# Substitutions in a helical minibinder against a phage protein

The starting design was a 75-residue minibinder with three helices, modelled against a phage protein, or possibly one domain of it.

Target: MKLNKQEQTVIVGHLINNVIGLELVKQHIDPQKLEKAVALHNEMNDDMTPKQCREALISALDKTIDEFLKE

Starting binder: SARKAMRKAFRAARRALKDPDADPEDVAEEFFDIAQDYLDNNDPDDEENFDVVLMILLILSLVIEIIRERKKAQQ

Structure prediction before any mutation:
Amino acid sequence: MKLNKQEQTVIVGHLINNVIGLELVKQHIDPQKLEKAVALHNEMNDDMTPKQCREALISALDKTIDEFLKE
Amino acid sequence: SARKAMRKAFRAARRALKDPDADPEDVAEEFFDIAQDYLDNNDPDDEENFDVVLMILLILSLVIEIIRERKKAQQ
Repeated sequence: MKLNKQEQTVIVGHLINNVIGLELVKQHIDPQKLEKAVALHNEMNDDMTPKQCREALISALDKTIDEFLKE
Repeated sequence: SARKAMRKAFRAARRALKDPDADPEDVAEEFFDIAQDYLDNNDPDDEENFDVVLMILLILSLVIEIIRERKKAQQ
């Protein structure tokens, strides 16, 4: 199962919002890699409407559940 | 395999969501261990393996969001 670019973008945004503030992540993440990921997310997200973001998140979640259900 | 990693992630999510005192830092550590174990056994340069890691981390992000909303509702 593969994610498209919009799906990857919204997952990264979700991680930035919910996970990046955790002390474990802050202490161990490479700041330069984080900066590149945020920049890439922002670039791709600027081309997406809020509806596209919601649809991409739902699609990513469906694929995640499908991966769990795979044999 | 990807299915095995996903099952570990969903079980970890279930445990975290059933525990009213779940600590987001401990939950995150468990999910990062699952993701790291997957990457130790699967080629990280394979685009599909990267997507599996993103899916594991999506589950984590949703669990963290739920834990935070649960604590907010208790105030």

The binder's third helix lay along the target, with L54, M55, L57, L58, I59 and L60 facing a largely nonpolar surface that included target L3, I11, L15, V19, A60 and T64. Its first helix covered target E67 and F68, while its second reached target L22 through V25.

All structures and outcomes here come from computed models of the interface, not from measurements of affinity. Each mutant was built on the incumbent, the best design so far, and compared with it.

## E25A

E25A gave a predicted loss. The glutamate, in the binder's second helix, had rested against target L22 and E23 and hydrogen-bonded to the backbone of target E23 and L24. Alanine cannot make those side-chain bonds, a plausible cause, although the mutant could not be placed reliably on the target.

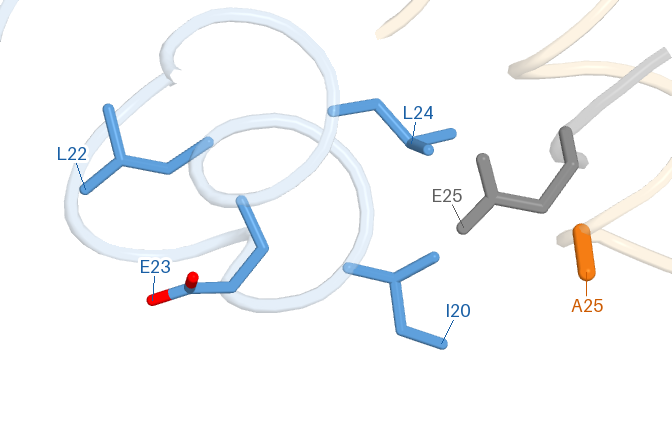
E25A near target L22, E23 and L24, with the old side chain gray, the new one orange and target residues blue. Here and below, any dashes link polar atoms that lie close in one sampled model; the discussion ignores those that don't recur across predictions.

## D51S

D51S increased predicted affinity and became the incumbent. Aspartate, in the third helix, had hydrogen-bonded to target Q8 and the backbone of target L3. Serine gave up Q8, kept the backbone bond and added contact with target K2. Binder E48 also engaged target M1, and binder M6 reached target T64. A smaller, uncharged residue may let this end of the target sit closer.

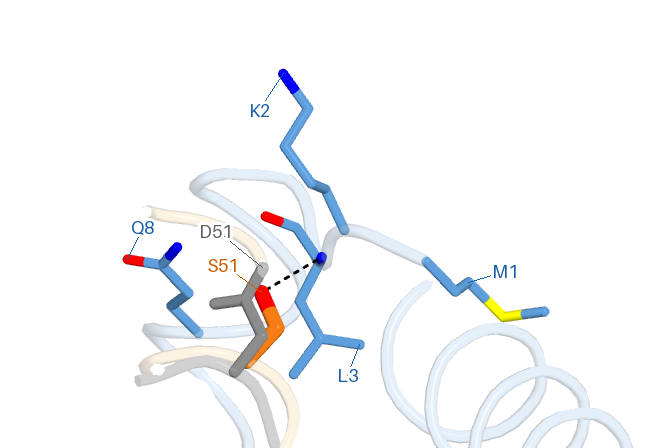
D51S with target M1, K2, L3 and Q8.

## S61F

The predicted effect of S61F was strongly negative. Serine had sat against target H14, hydrogen-bonding to its backbone and to target N18. No dependable binding arrangement emerged for the mutant, but a bulky ring without a hydroxyl probably suits this close polar site badly.

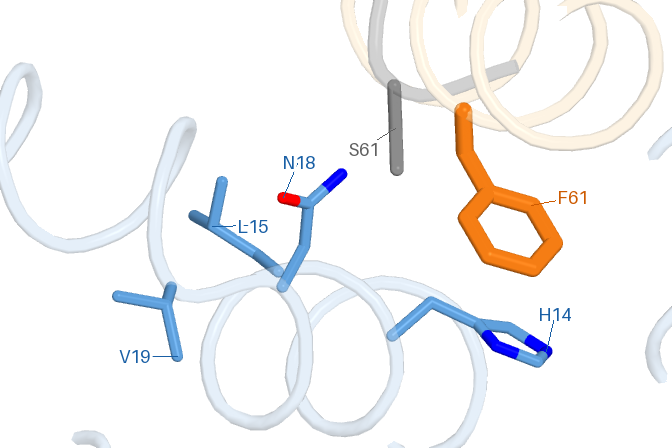
S61F with target H14, L15, N18 and V19.

## P24T

P24T was predicted to be neutral and was not kept. Proline and threonine both only grazed target L22, so this second-helix position seemed peripheral.

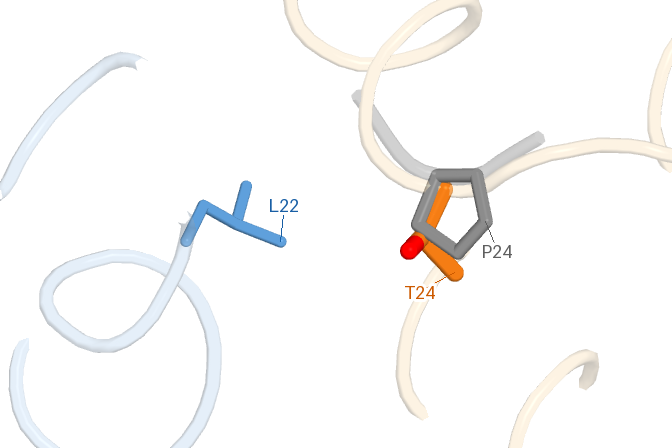
P24T beside target L22.

## L58F

L58F produced a predicted gain and was carried forward. In the middle of the third helix, leucine had contacted target I11, A60 and L61. Phenylalanine kept these and also reached target H14 and L57, suggesting that it filled a hydrophobic pocket more completely. Binder L62 and E65 gained contacts with target H14 as well.

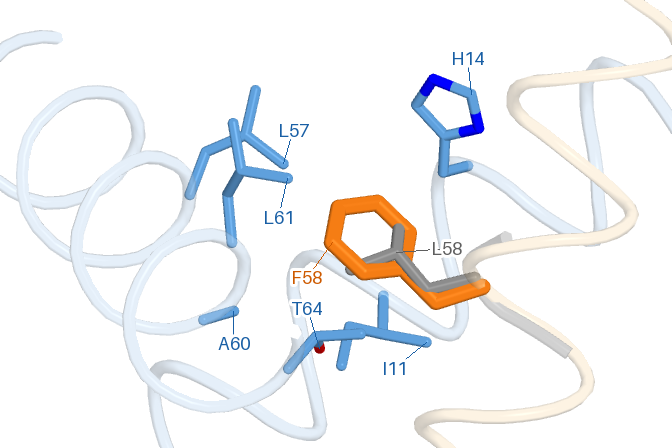
L58F among target I11, H14, L57, A60, L61 and T64.

## V52I

V52I was predicted to be beneficial and joined the incumbent. Valine had scarcely reached target E67, whereas isoleucine settled against it, although binder M55 lost contact with target M1. The extra carbon may close a small gap, since even glutamate offers a nonpolar stretch of side chain.

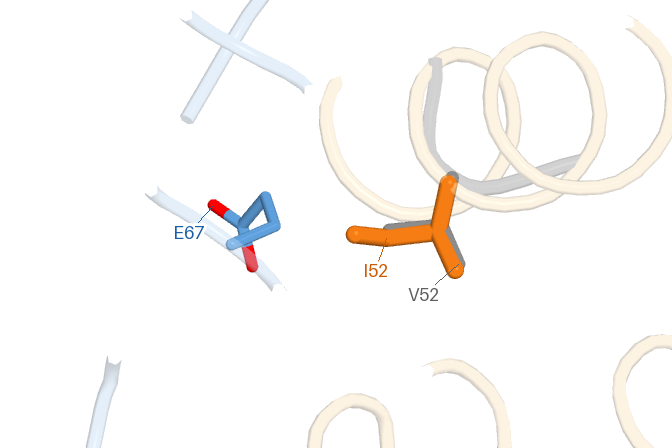
V52I beside target E67.

## V53A

V53A left predicted affinity essentially unchanged and was set aside. Neither side chain touched the target consistently. Elsewhere, binder E29 gained contact with target L24 and binder L54 lost target I11, with no evident net effect.

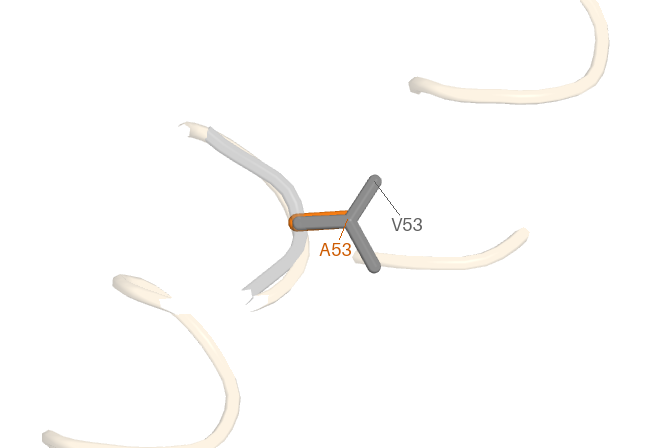
V53A, with no target residue close enough to be drawn.

## F58H

F58H made a much poorer predicted binder. Phenylalanine had occupied the pocket lined by target I11, H14, L57, A60 and L61, and the histidine mutant had no trustworthy placement. Aromaticity alone seemed insufficient, perhaps because burying histidine's polar nitrogens among aliphatic side chains is costly.

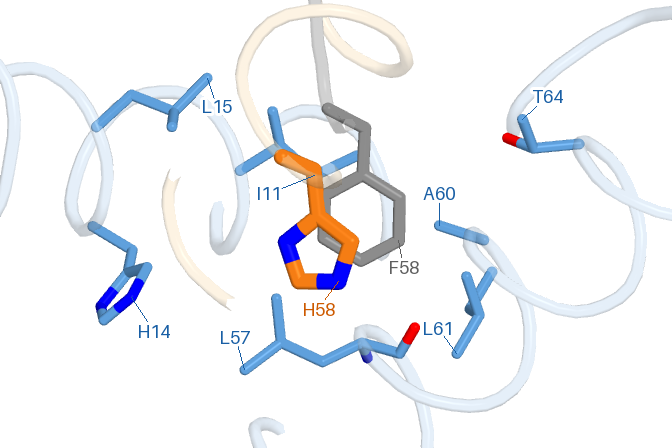
F58H among target I11, H14, L15, L57, A60, L61 and T64.

## R68K

R68K brought no clear predicted change, so arginine stayed. Late in the third helix, either side chain could donate a hydrogen bond to the backbone of target N18. Binder S61 picked up target L15, while binder F32 lost target V19.

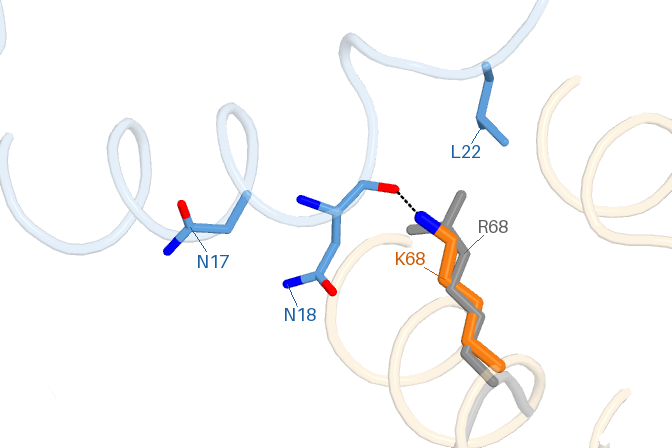
R68K near target N17, N18 and L22.

## F58L

Predicted affinity decreased with the reversion F58L. Leucine retained target I11 and A60 but lost target H14, L57 and L61, and new contacts from the other helices did not compensate. Together with the histidine result, this suggested that the pocket prefers a residue both large and nonpolar.

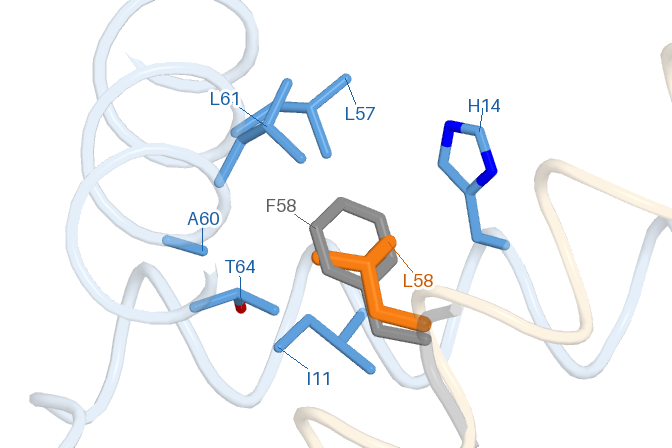
F58L among target I11, H14, L57, A60, L61 and T64.

## L57I

L57I in the binder caused a large predicted loss. Both isomers contacted target L15, but neighboring binder F58 lost target H14. Branching nearer the backbone may have disturbed the helix's fit, though the contacts hardly explain the size of the effect.

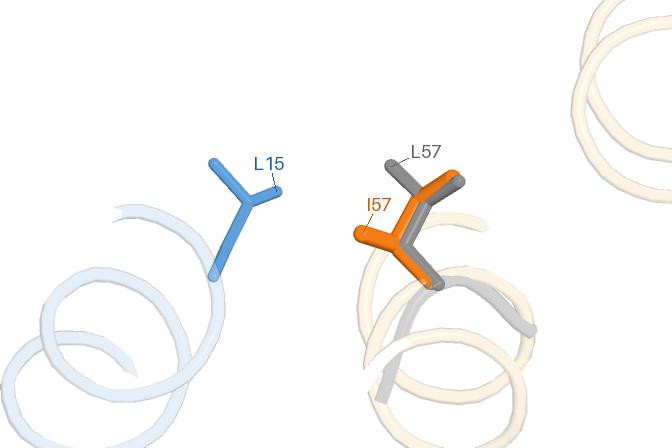
Binder L57I beside target L15.

## E25D

E25D was predicted to be deleterious. Aspartate preserved the hydrogen bonds to the backbone of target E23 and L24 but no longer lay against target L22 and E23. As alanine had also fared worse, glutamate's length probably mattered along with its carboxylate.

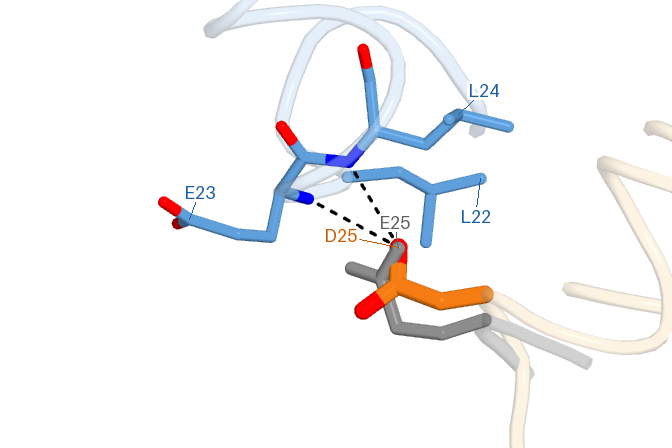
E25D with target L22, E23 and L24.

## F50Q

F50Q was about as good a predicted binder as the incumbent and was not retained. The ring, early in the third helix, had touched target Q8, while glutamine found no lasting partner. That contact appeared dispensable.

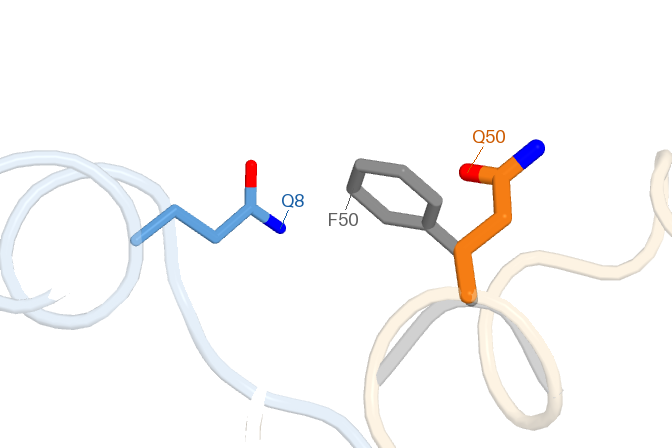
F50Q beside target Q8.

## R68E

For R68E, the predicted effect was negative. Glutamate lost the hydrogen bond to the backbone of target N18 and made no stable replacement. Unlike arginine and lysine, it cannot donate to a backbone carbonyl, which would account for both results at this position.

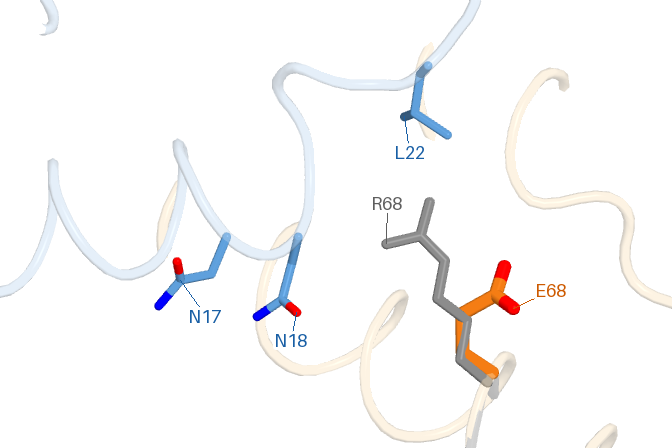
R68E near target N17, N18 and L22.

## F10V and S51D

Together, F10V and S51D sharply decreased predicted affinity. Valine, in the first helix, still touched target F68, though it offers less surface than phenylalanine. Aspartate restored the hydrogen bond to target Q8, while binder E47 lost target K2. Aspartate had already been less favorable than serine, but F10V was never tried alone, so its share remained unknown.

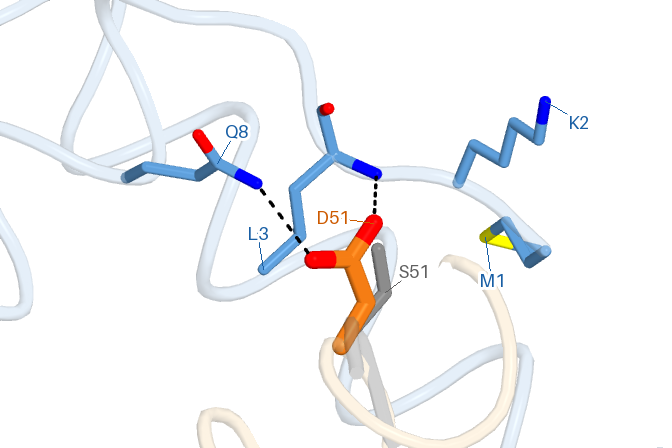
S51D, one of the paired substitutions, with target M1, K2, L3 and Q8.

## L62P

L62P was predicted to be highly deleterious. Leucine's contact with target H14 vanished, and binder F58, I64 and F32 lost target H14, N18 and L24, respectively. Proline lacks a backbone NH and probably distorted the main binding helix.

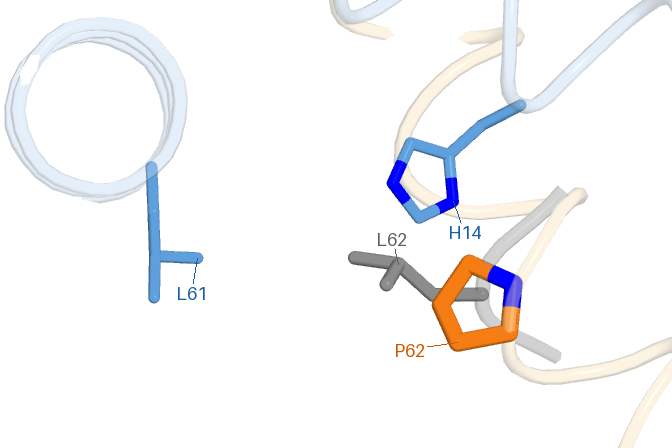
L62P near target H14 and L61.

## A2S and E29A

A2S with E29A gave a better predicted binder, and both were kept. At the start of the first helix, serine hydrogen-bonded to target E67, which alanine had only brushed. Position 29 stayed marginal to target L24, and binder F32 lost target V19. The new bond is a plausible explanation, but neither substitution was isolated.

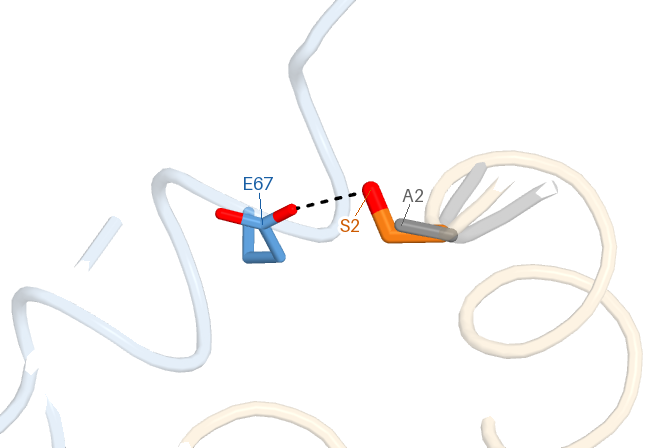
A2S, one of the paired substitutions, beside target E67.

## M6Y

M6Y led to a steep predicted loss. Methionine, in the first helix, had spanned target T64, E67 and F68. Tyrosine kept only E67, and binder I52 lost its own contact with that residue. A rigid ring may be unable to follow a surface that flexible methionine fits.

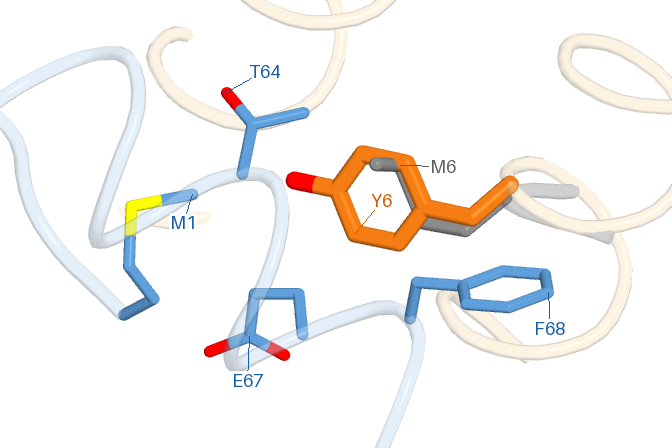
M6Y with target M1, T64, E67 and F68.

## I64V and I66R

The combination of I64V and I66R was predicted to be neutral and was not adopted. Valine made less contact with target N18 than isoleucine had, and position 66 remained clear of the target. Binder F50 lost target Q8 and binder E65 lost its bond to target H14, without apparent overall cost.

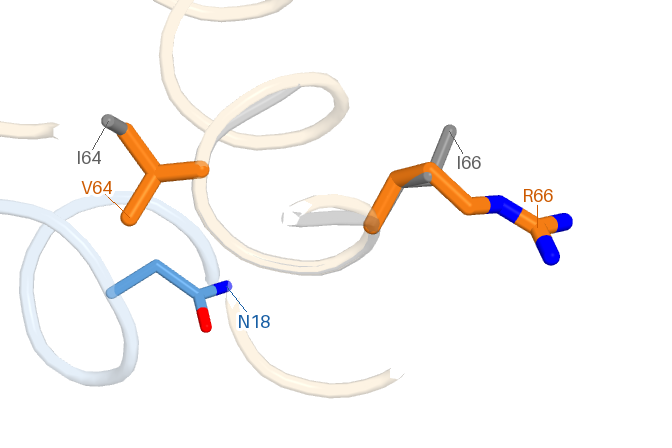
I64V and I66R, with target N18.

## The final design

The best design carried A2S, E29A, D51S, V52I and L58F. It was a far better predicted binder than the start, with a confidently modelled interface.

Final binder: SSRKAMRKAFRAARRALKDPDADPEDVAAEFFDIAQDYLDNNDPDDEENFSIVLMILFILSLVIEIIRERKKAQQ

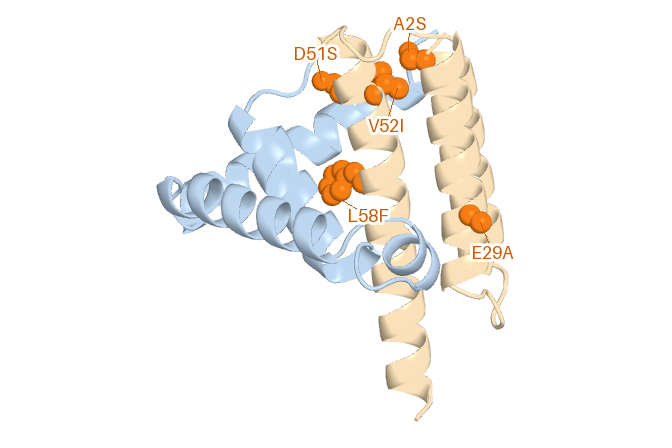
The final complex, with the target pale blue, the binder pale orange and side chains that differ from the start as orange spheres.

## What the target wants

The predictions favored an unbroken third helix with a large nonpolar residue at binder position 58, where phenylalanine reached target I11, H14, L57, A60 and L61. Around it, they favored binder L57 against target L15, I52 against target E67 and flexible M6 across target T64, E67 and F68. Binder F32, L54, M55, I59 and L60 also lined the interface but were never varied.

The preferred polar contacts often involved the target's backbone: small serines at binder positions 51 and 61 for target L3 and H14, glutamate at 25 for target E23 and L24, and arginine or lysine at 68 for target N18. Binder S2 and A29 were supported only as a pair, while positions 24, 50 and 53 tolerated the changes tried.

The predictions argued against rings at binder positions 6 and 61, histidine at 58, isoleucine at 57, proline at 62, acids at 51 and 68, and a shorter side chain at 25.